# Mutating a nanobody against a Riflebacteria zinc-binding protein

The target is a zinc-binding protein from unclassified Candidatus Riflebacteria.

Target sequence: MSDCCKNDGKGLIYVCAGGSNVGQLTVEAGKALDSAGDAVMGCLAGLGGHVPGMVASAASGVPVLVIDGCSIACGKKIVDHLGLQGYGYVDVTALGIKKEHNVNKTPAHQIDETVSACRKELARISKKSSNIPGSGCCS

Starting nanobody, numbered sequentially along the chain: QVQLQESGGGLVQAGGSLRLSCVASGRSISDDTMVWFRQAPGKERKFVAAIFYGDTDYAESVKGRFTISRDNAKNTVHLQMNSLKPEDTAVYYCHSIAIGRGEFYWGKGTQVTVSS

The two are predicted to dock like this:
């Protein structure tokens, strides 16, 4: 049973999970970062659907990282709609990874590149979160 | 632009009940996501409950014991807390999130103390 309130001051990761290789790379990177303890993977669809507990967690002041597969930027658009500012952002195609309509094409070296970019962004945004009251809020 | 004021905290025995209120002024909060957070001494703030229109969510530790509700005519959100435990001891904060406006507001908090 996953309890989204267990992130204990770690940042939240939202991944686009799109229907392409680069969309699925966001999922693989998010899973790797969560498993490694870098951040807690949240539910982007819940933000888009205005699920109140998930909106509350995203807007709680913890660091937020958004990973989009491509320049359509669905994840970014969802968090901008909530009014979040100062979140970290990675676009997989901006790393030089080409978009293809093959959800299974997530080779390990591309996952590693995406994770590396995400860690850099997480480090950057974690330095700026100290001024927000409270932490450990459910996403 | 929105001011949030919590009330209804206090000292209560374990197993008892309290009802918290959060009154908003400045504009209607009927379209906001309204949230209760709590913060125990020396700990980080933790999510308790949230409401958006008719949709509610709860932290696992309070499910079945706490109920969030809203009274839009009074611009107020409530937290009914039943079967209180010493672990519920914290300052409880009201938080409003105006989706689409980019506005986030915090109240000043109300102390809840549950004695064994």
């Amino acid at each position: 049973m996953s309890d989204c309130c267990k992130n204990d001051g770690k940042g939240l990761i939202y991944v686009c999970a799109g229907g392409s290789n680069v969309g699925q790379l966001t999922v693989e990177a998010g899973k790797a970062l969560d498993s490694a303890g870098d951040a807690v993977m949240g539910c982007l669809a819940g933000l888009g659907g205005h699920v109140p507990g998930m909106v509350a967690s995203a807007a709680s002041g913890v660091p937020v990282l958004v990973i989009d597969g491509c320049s359509i930027a669905c994840g970014k658009k969802i968090v901008d709609h909530l009014g979040l500012q100062g979140y970290g952002y990675v676009d997989v195609t901006a790393l030089g990874i080409k978009k293809e309509h093959n959800v299974n094409k997530t080779p390990a070296h591309q996952i590693d590149e995406t994770v590396s970019a995400c860690r850099k962004e997480l480090a950057r945004i974690s330095k700026k979160s100290s001024n927000i009251p409270g932490s450990g809020c459910c996403s | 632009q929105v001011q949030l004021q919590e009330s209804g905290g206090g000292l209560v025995q374990a197993g008892g009940s309290l009802r918290l209120s959060c009154v908003a002024s400045g504009r209607s909060i009927s379209d906001d996501t309204m949230v209760w957070f709590r913060q125990a001494p020396g700990k980080e703030r933790k999510f308790v409950a949230a409401i958006f229109y008719g949709d509610t969510d709860y932290a696992e530790s309070v499910k079945g014991r706490f109920t969030i509700s809203r009274d839009n005519a009074k611009n107020t959100v409530h937290l009914q807390m039943n079967s209180l435990k010493p672990e519920d001891t914290a300052v409880y904060y009201c938080h409003s999130i105006a989706i689409g406006r980019g506005e986030f507001y915090w109240g000043k908090g109300t102390q809840v103390t549950v004695s064994s």

All structures and binding changes described here are computed predictions, and none has been measured in the lab.

## Trial 1: F52V and D57L

Both mutations fall in the nanobody's CDR2 loop, where F52 rests against target H50 and P52, and D57 hydrogen-bonds to the backbone of target G53. Together they are expected to hurt binding badly, so the starting design remains the current lead.

The variant cannot be placed reliably on the target, leaving its contacts unknown. Valine lacks phenylalanine's broad ring, and leucine's side chain cannot hydrogen-bond, so either loss could be responsible.

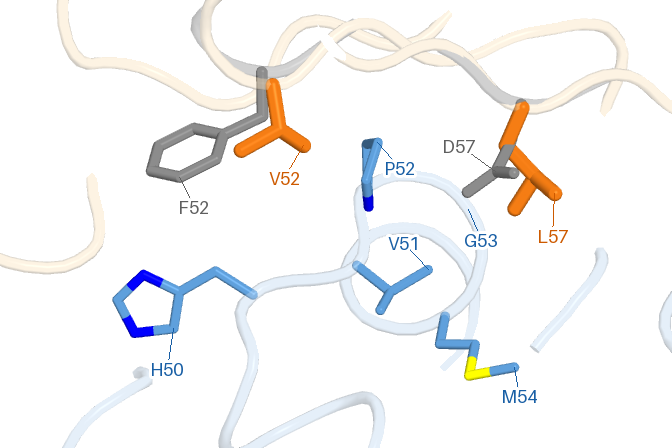
F52V and D57L are overlaid on the earlier design's pose near target H50, P52 and G53, with old side chains gray, new ones orange and target residues blue. Only one of the repeated predictions is pictured each time, with dashes for its possible hydrogen bonds; the text follows the consensus of the predictions, so the two can differ.

## Trial 2: I99P

In the binder's CDR3 loop, I99 lies against target H50, V55, H81 and L82. Proline here is expected to leave binding about the same, and it is not kept.

P99 touches only target H50. The other contacts may be dispensable, or proline's stiffening of the loop may offset their loss.

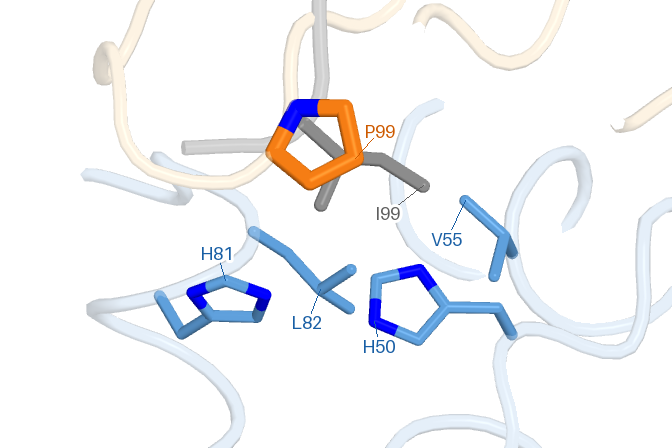
I99P is shown with target H50, V55, H81 and L82.

## Trial 3: I99N

The same isoleucine, touching target H50, V55, H81 and L82, now becomes asparagine. This is expected to hurt, and I99 stays.

No dependable bound structure emerges. Since proline is tolerated, the likely trouble is asparagine's polar amide, which is costly to pull out of water without a hydrogen-bond partner.

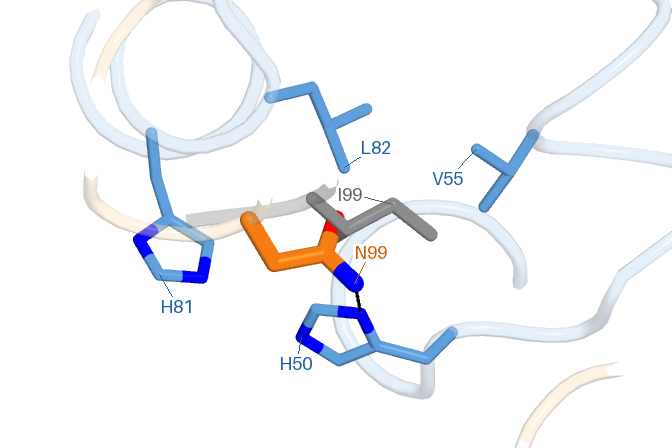
I99N appears beside target H50, V55, H81 and L82.

## Trial 4: F52Y

This mutation adds a hydroxyl to the CDR2 ring that rests on target H50 and P52. It is expected to help, and the variant becomes the current lead.

Y52 preserves that packing and adds a hydrogen bond to target H50. The gain probably comes from reaching a polar partner without giving up the aromatic surface.

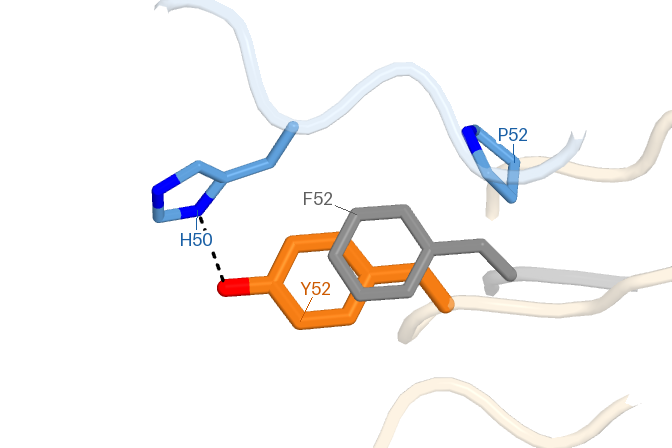
F52Y is shown with target H50 and P52.

## Trial 5: T33I, Y53R and F104Q

In the current lead, T33 of CDR1 touches target P52, Y53 of CDR2 has no lasting contact, and F104 of CDR3 covers target A59, G83 and L84. The combination is expected to help, and all three mutations are carried forward.

The nanobody shifts on the target. I33 now meets target H50, P52 and V55, while Q104 hydrogen-bonds to the backbone of target L82 and touches G83. R53 remains unengaged. Binder I97 moves from target A59 to L82, and hydrogen bonds disappear between binder Y52 and target H50, and between binder H95 and the target A59 backbone. Broader nonpolar packing and the new backbone bond may outweigh these losses, but this trial cannot divide the credit.

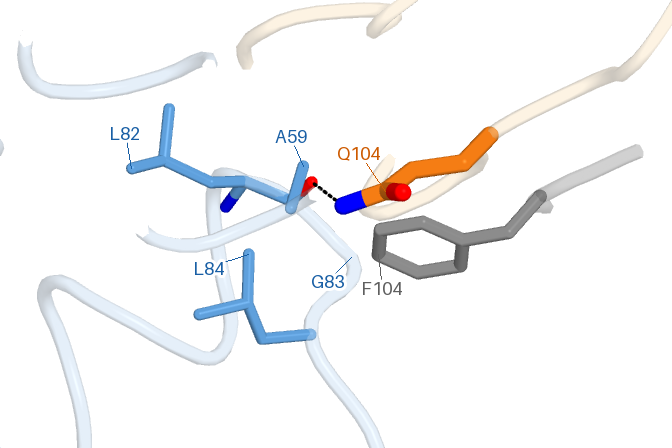
F104Q is drawn with target A59, L82, G83 and L84.

## Trial 6: G102L

G102 in CDR3 only grazes the target stretch from D80 to G83. Giving it a leucine side chain is expected to hurt a great deal, so glycine stays.

L102 presses on target D80, H81 and G83. Binder Y52 regains its hydrogen bond, among other gains, but binder I33 loses target H50. Added contact is evidently not enough. The loop may need glycine's small size or backbone freedom to sit comfortably.

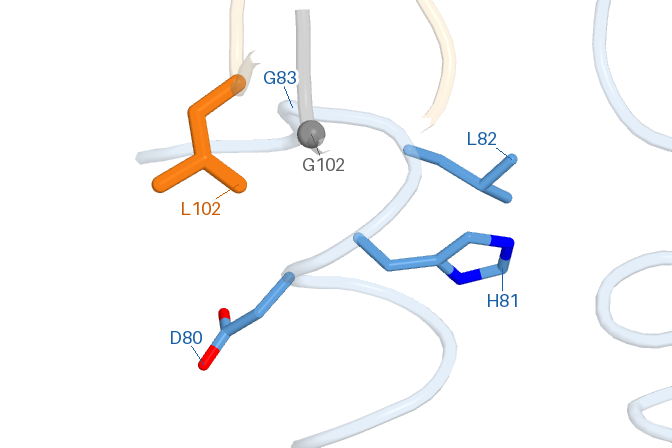
G102L is shown alongside target D80, H81, L82 and G83.

## Trial 7: I33H

Histidine replaces the CDR1 isoleucine that spans target H50, P52 and V55. The swap is expected to hurt severely and is dropped.

H33 still reaches target H50 and V55 but misses P52. Among other rearrangements, binder I97 leaves target L82. A flat, polar ring probably fits the proline and valine surface less well than a branched hydrocarbon does. As a lone mutation, this shows that position 33 matters in its own right.

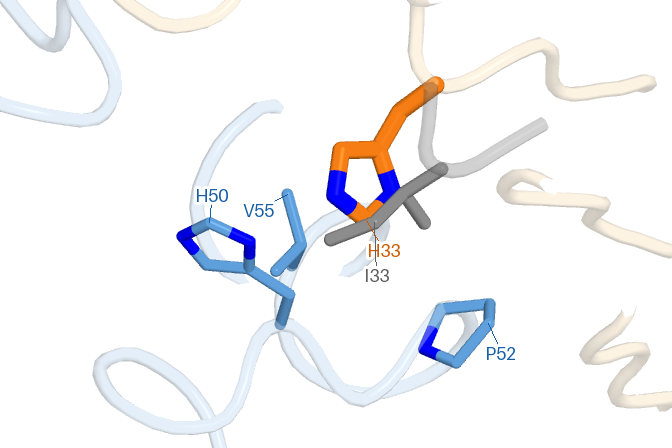
I33H appears with target H50, P52 and V55.

## Trial 8: I33T and R101K

Binder I33, which contacts target H50, P52 and V55, reverts to threonine. In CDR3, R101, which just brushes target H81, becomes lysine. This pair is expected to hurt greatly, leaving the current lead unchanged.

T33 holds target P52 and V55 but loses H50, while K101 stays as marginal as arginine was. Because lysine preserves the positive charge, the smaller, more polar residue at 33 is the likelier cause, though it is not tested alone.

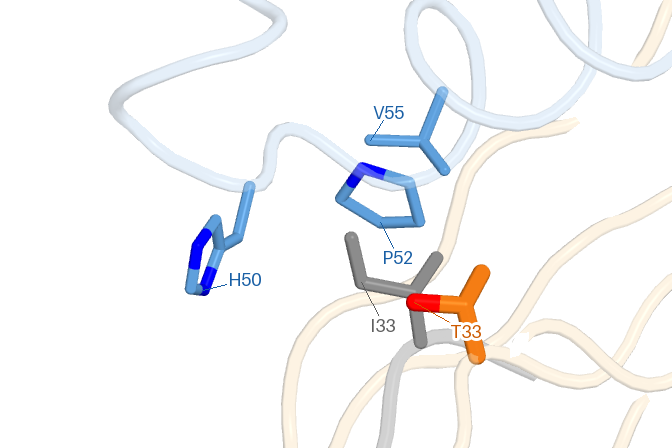
I33T is shown near target H50, P52 and V55.

## Trial 9: I33L, G100P and R101G

Here binder I33 starts against target H50, P52 and V55. In CDR3, G100 shares a backbone-to-backbone hydrogen bond with target H81, which binder R101 skims. The three mutations are expected to hurt, and none is kept.

L33 misses target H50, P100 touches target H81 without the hydrogen bond, and G101 stays peripheral. Binder Q104 also loses its bond to target L82. Leucine branches differently from isoleucine, and proline restricts the backbone and has no amide hydrogen to donate, so either could disturb the fit.

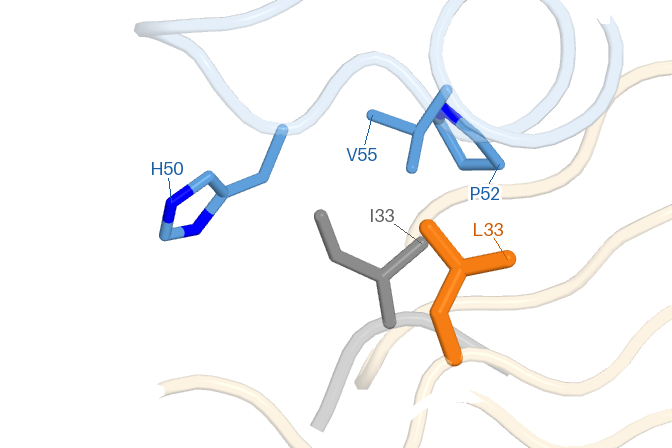
I33L is drawn beside target H50, P52 and V55.

## Trial 10: H95W

At the base of CDR3, H95 makes only faint contact with target A59. The much larger tryptophan is expected to hurt, so histidine remains.

W95 does pack against target A59, and binder Y52 and Q104 gain hydrogen bonds. However, the binder's framework residue F37 loses target A56. The bulky ring may prop that part of the interface apart, although the contacts do not clearly explain the result.

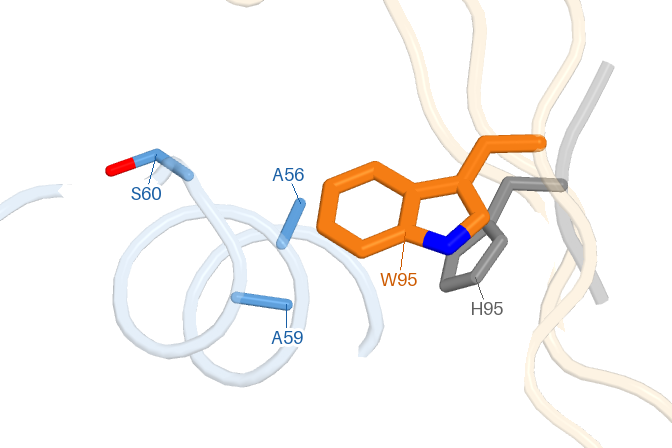
H95W is shown with target A56, A59 and S60.

## Trial 11: I33L, D55Y and I97H

Each binding loop receives a mutation. Beforehand, I33 touches target H50, P52 and V55, D55 touches target P52, and I97 touches target V55 and L82. The set is expected to hurt substantially and is discarded.

L33 again misses target H50, while Y55 stays on target P52. H97 leaves target V55 and hydrogen-bonds to the target L82 backbone, as binder Q104 loses its own bond there. The design seems to sacrifice nonpolar packing merely to exchange hydrogen-bond partners, though no single mutation can be blamed.

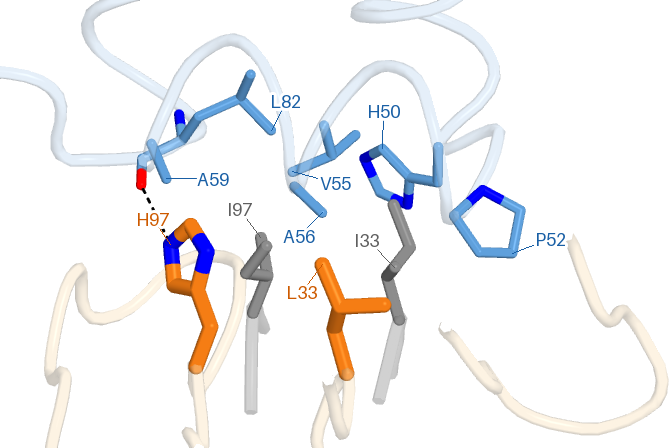
I33L and I97H appear with target H50, P52, V55 and L82.

## Trial 12: I97V and G100D

Within CDR3, I97 rests on target V55 and L82, and G100 bonds through its backbone to target H81. Changing both is expected to help, making this variant the current lead.

The shorter V97 keeps the same partners, while D100 has no persistent target contact. Binder Y52 recovers its hydrogen bond to target H50, and binder I99 gains contact with target H81. The loop may settle into a better fit, through either mutation or both. The backbone bond at position 100 is apparently not essential.

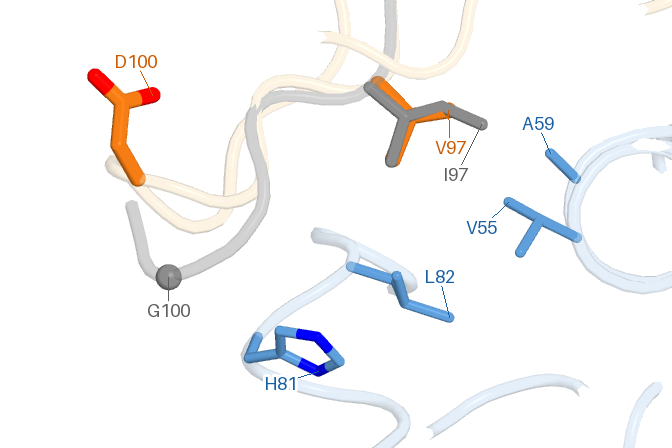
I97V and G100D are shown with target V55, A59, H81 and L82.

## Trial 13: V97R, G102K and E103D

Binder V97 sits against target V55 and L82. Further along CDR3, G102 lightly touches target D80, H81 and G83, and E103 skims target L82 and G83. These mutations are expected to hurt sharply, and the current lead stands.

R97 contacts target A59 instead of valine's partners, K102 meets target G83, and D103 has no stable contact. Binder I33 loses target H50, and binder Q104 loses target L82 and G83. A long, charged residue probably suits the nonpolar site at 97 poorly, and bulk at 102 may add to the damage, as in trial 6.

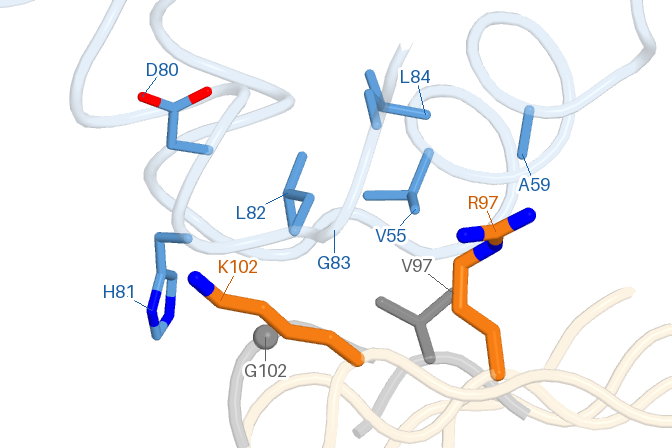
V97R and G102K are drawn near target V55, A59, L82 and G83.

## Trial 14: E103R

This mutation reverses the charge of a CDR3 residue that scarcely reaches target L82 and G83. It is expected to make little difference, and E103 is retained.

R103 is equally peripheral, and the only new contact is between binder E44 and target G136. The side chain at 103 probably faces water, where either charge is acceptable.

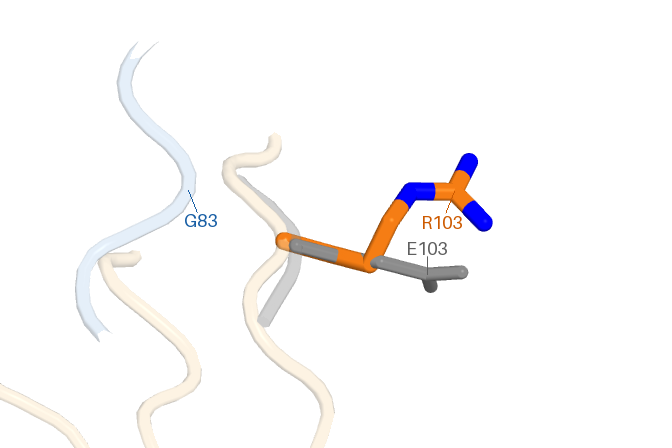
E103R is shown beside target G83.

## Trial 15: H95D

Binder H95, still just grazing target A59, becomes aspartate. The mutation is expected to hurt a great deal and is not adopted.

D95 makes no consistent target contact, and binder Q104 switches its hydrogen bond from the backbone of target L82 to that of A59. A partly buried negative charge may be costly here. Since tryptophan also fares worse, histidine may offer a useful combination of moderate size and little charge.

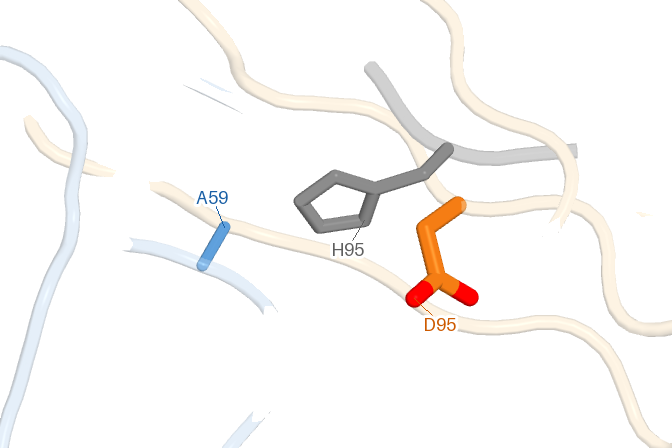
H95D appears next to target A59.

## Trial 16: I33T and I99P

In the current lead, I33 contacts target H50, P52 and V55, and I99 contacts target H50 and H81. Replacing both is expected to hurt heavily, so the isoleucines stay.

P99 keeps the same partners, but T33 loses target H50, and binder Y52 no longer hydrogen-bonds to it. Proline is tolerated in trial 2, whereas threonine also features in the setback of trial 8. That points toward position 33, although proline could behave differently in the altered loop.

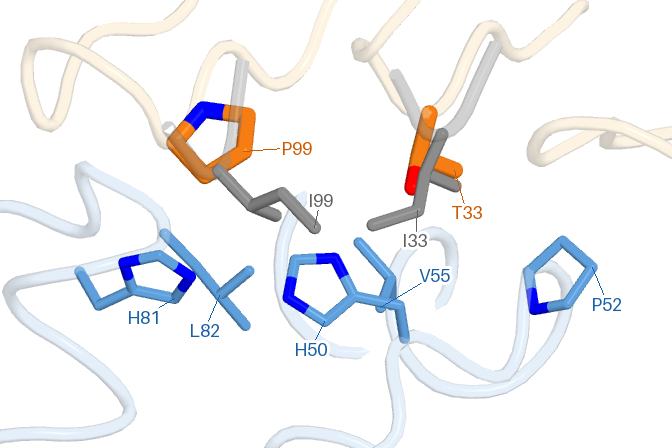
I33T and I99P are shown with target H50, P52, V55 and H81.

## The resulting design

The best design is the one from trial 12. It carries T33I, F52Y, Y53R, I97V, G100D and F104Q, has a confidently modelled interface, and is predicted to bind far better than the starting nanobody.

Final sequence: QVQLQESGGGLVQAGGSLRLSCVASGRSISDDIMVWFRQAPGKERKFVAAIYRGDTDYAESVKGRFTISRDNAKNTVHLQMNSLKPEDTAVYYCHSVAIDRGEQYWGKGTQVTVSS

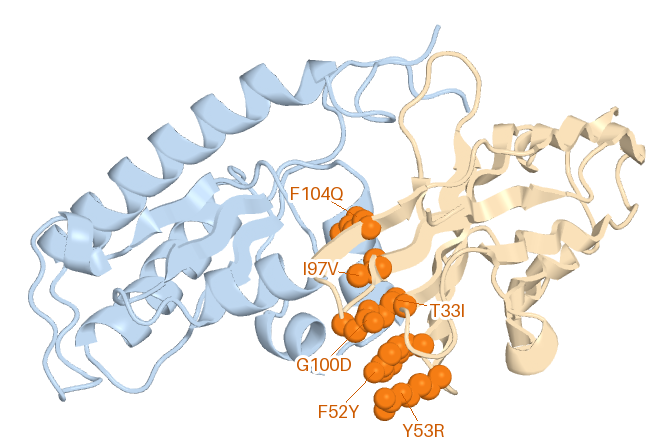
The final complex is shown with the target pale blue, the binder pale orange and side chains that differ from the start as orange spheres.

## What this target wants from a binder

The predictions favor close packing around target H50, P52 and V55. Isoleucine at binder position 33 spans this patch, and every variant that replaces it fares worse. Tyrosine at 52 adds an aromatic face and a hydrogen bond to target H50. Nearby, binder D57 bonds to the target G53 backbone, and binder V35, F37 and F47 cover target A56, though none of these is tested alone.

In CDR3, the favored side chains are nonpolar at 97 and 99, facing target V55 and L82, and target H50 and H81, respectively. Glutamine at 104 supplies a hydrogen bond to the target L82 backbone, though its individual benefit is unproven. Glycine at 102 and histidine at 95 are preferred, while 103 accepts either charge.

The predictions argue against polar replacements at binder positions 33, 97 and 99, bulk at 102, and a large ring or negative charge at 95. They give no general reward for extra contacts, especially when those contacts come at the expense of existing packing.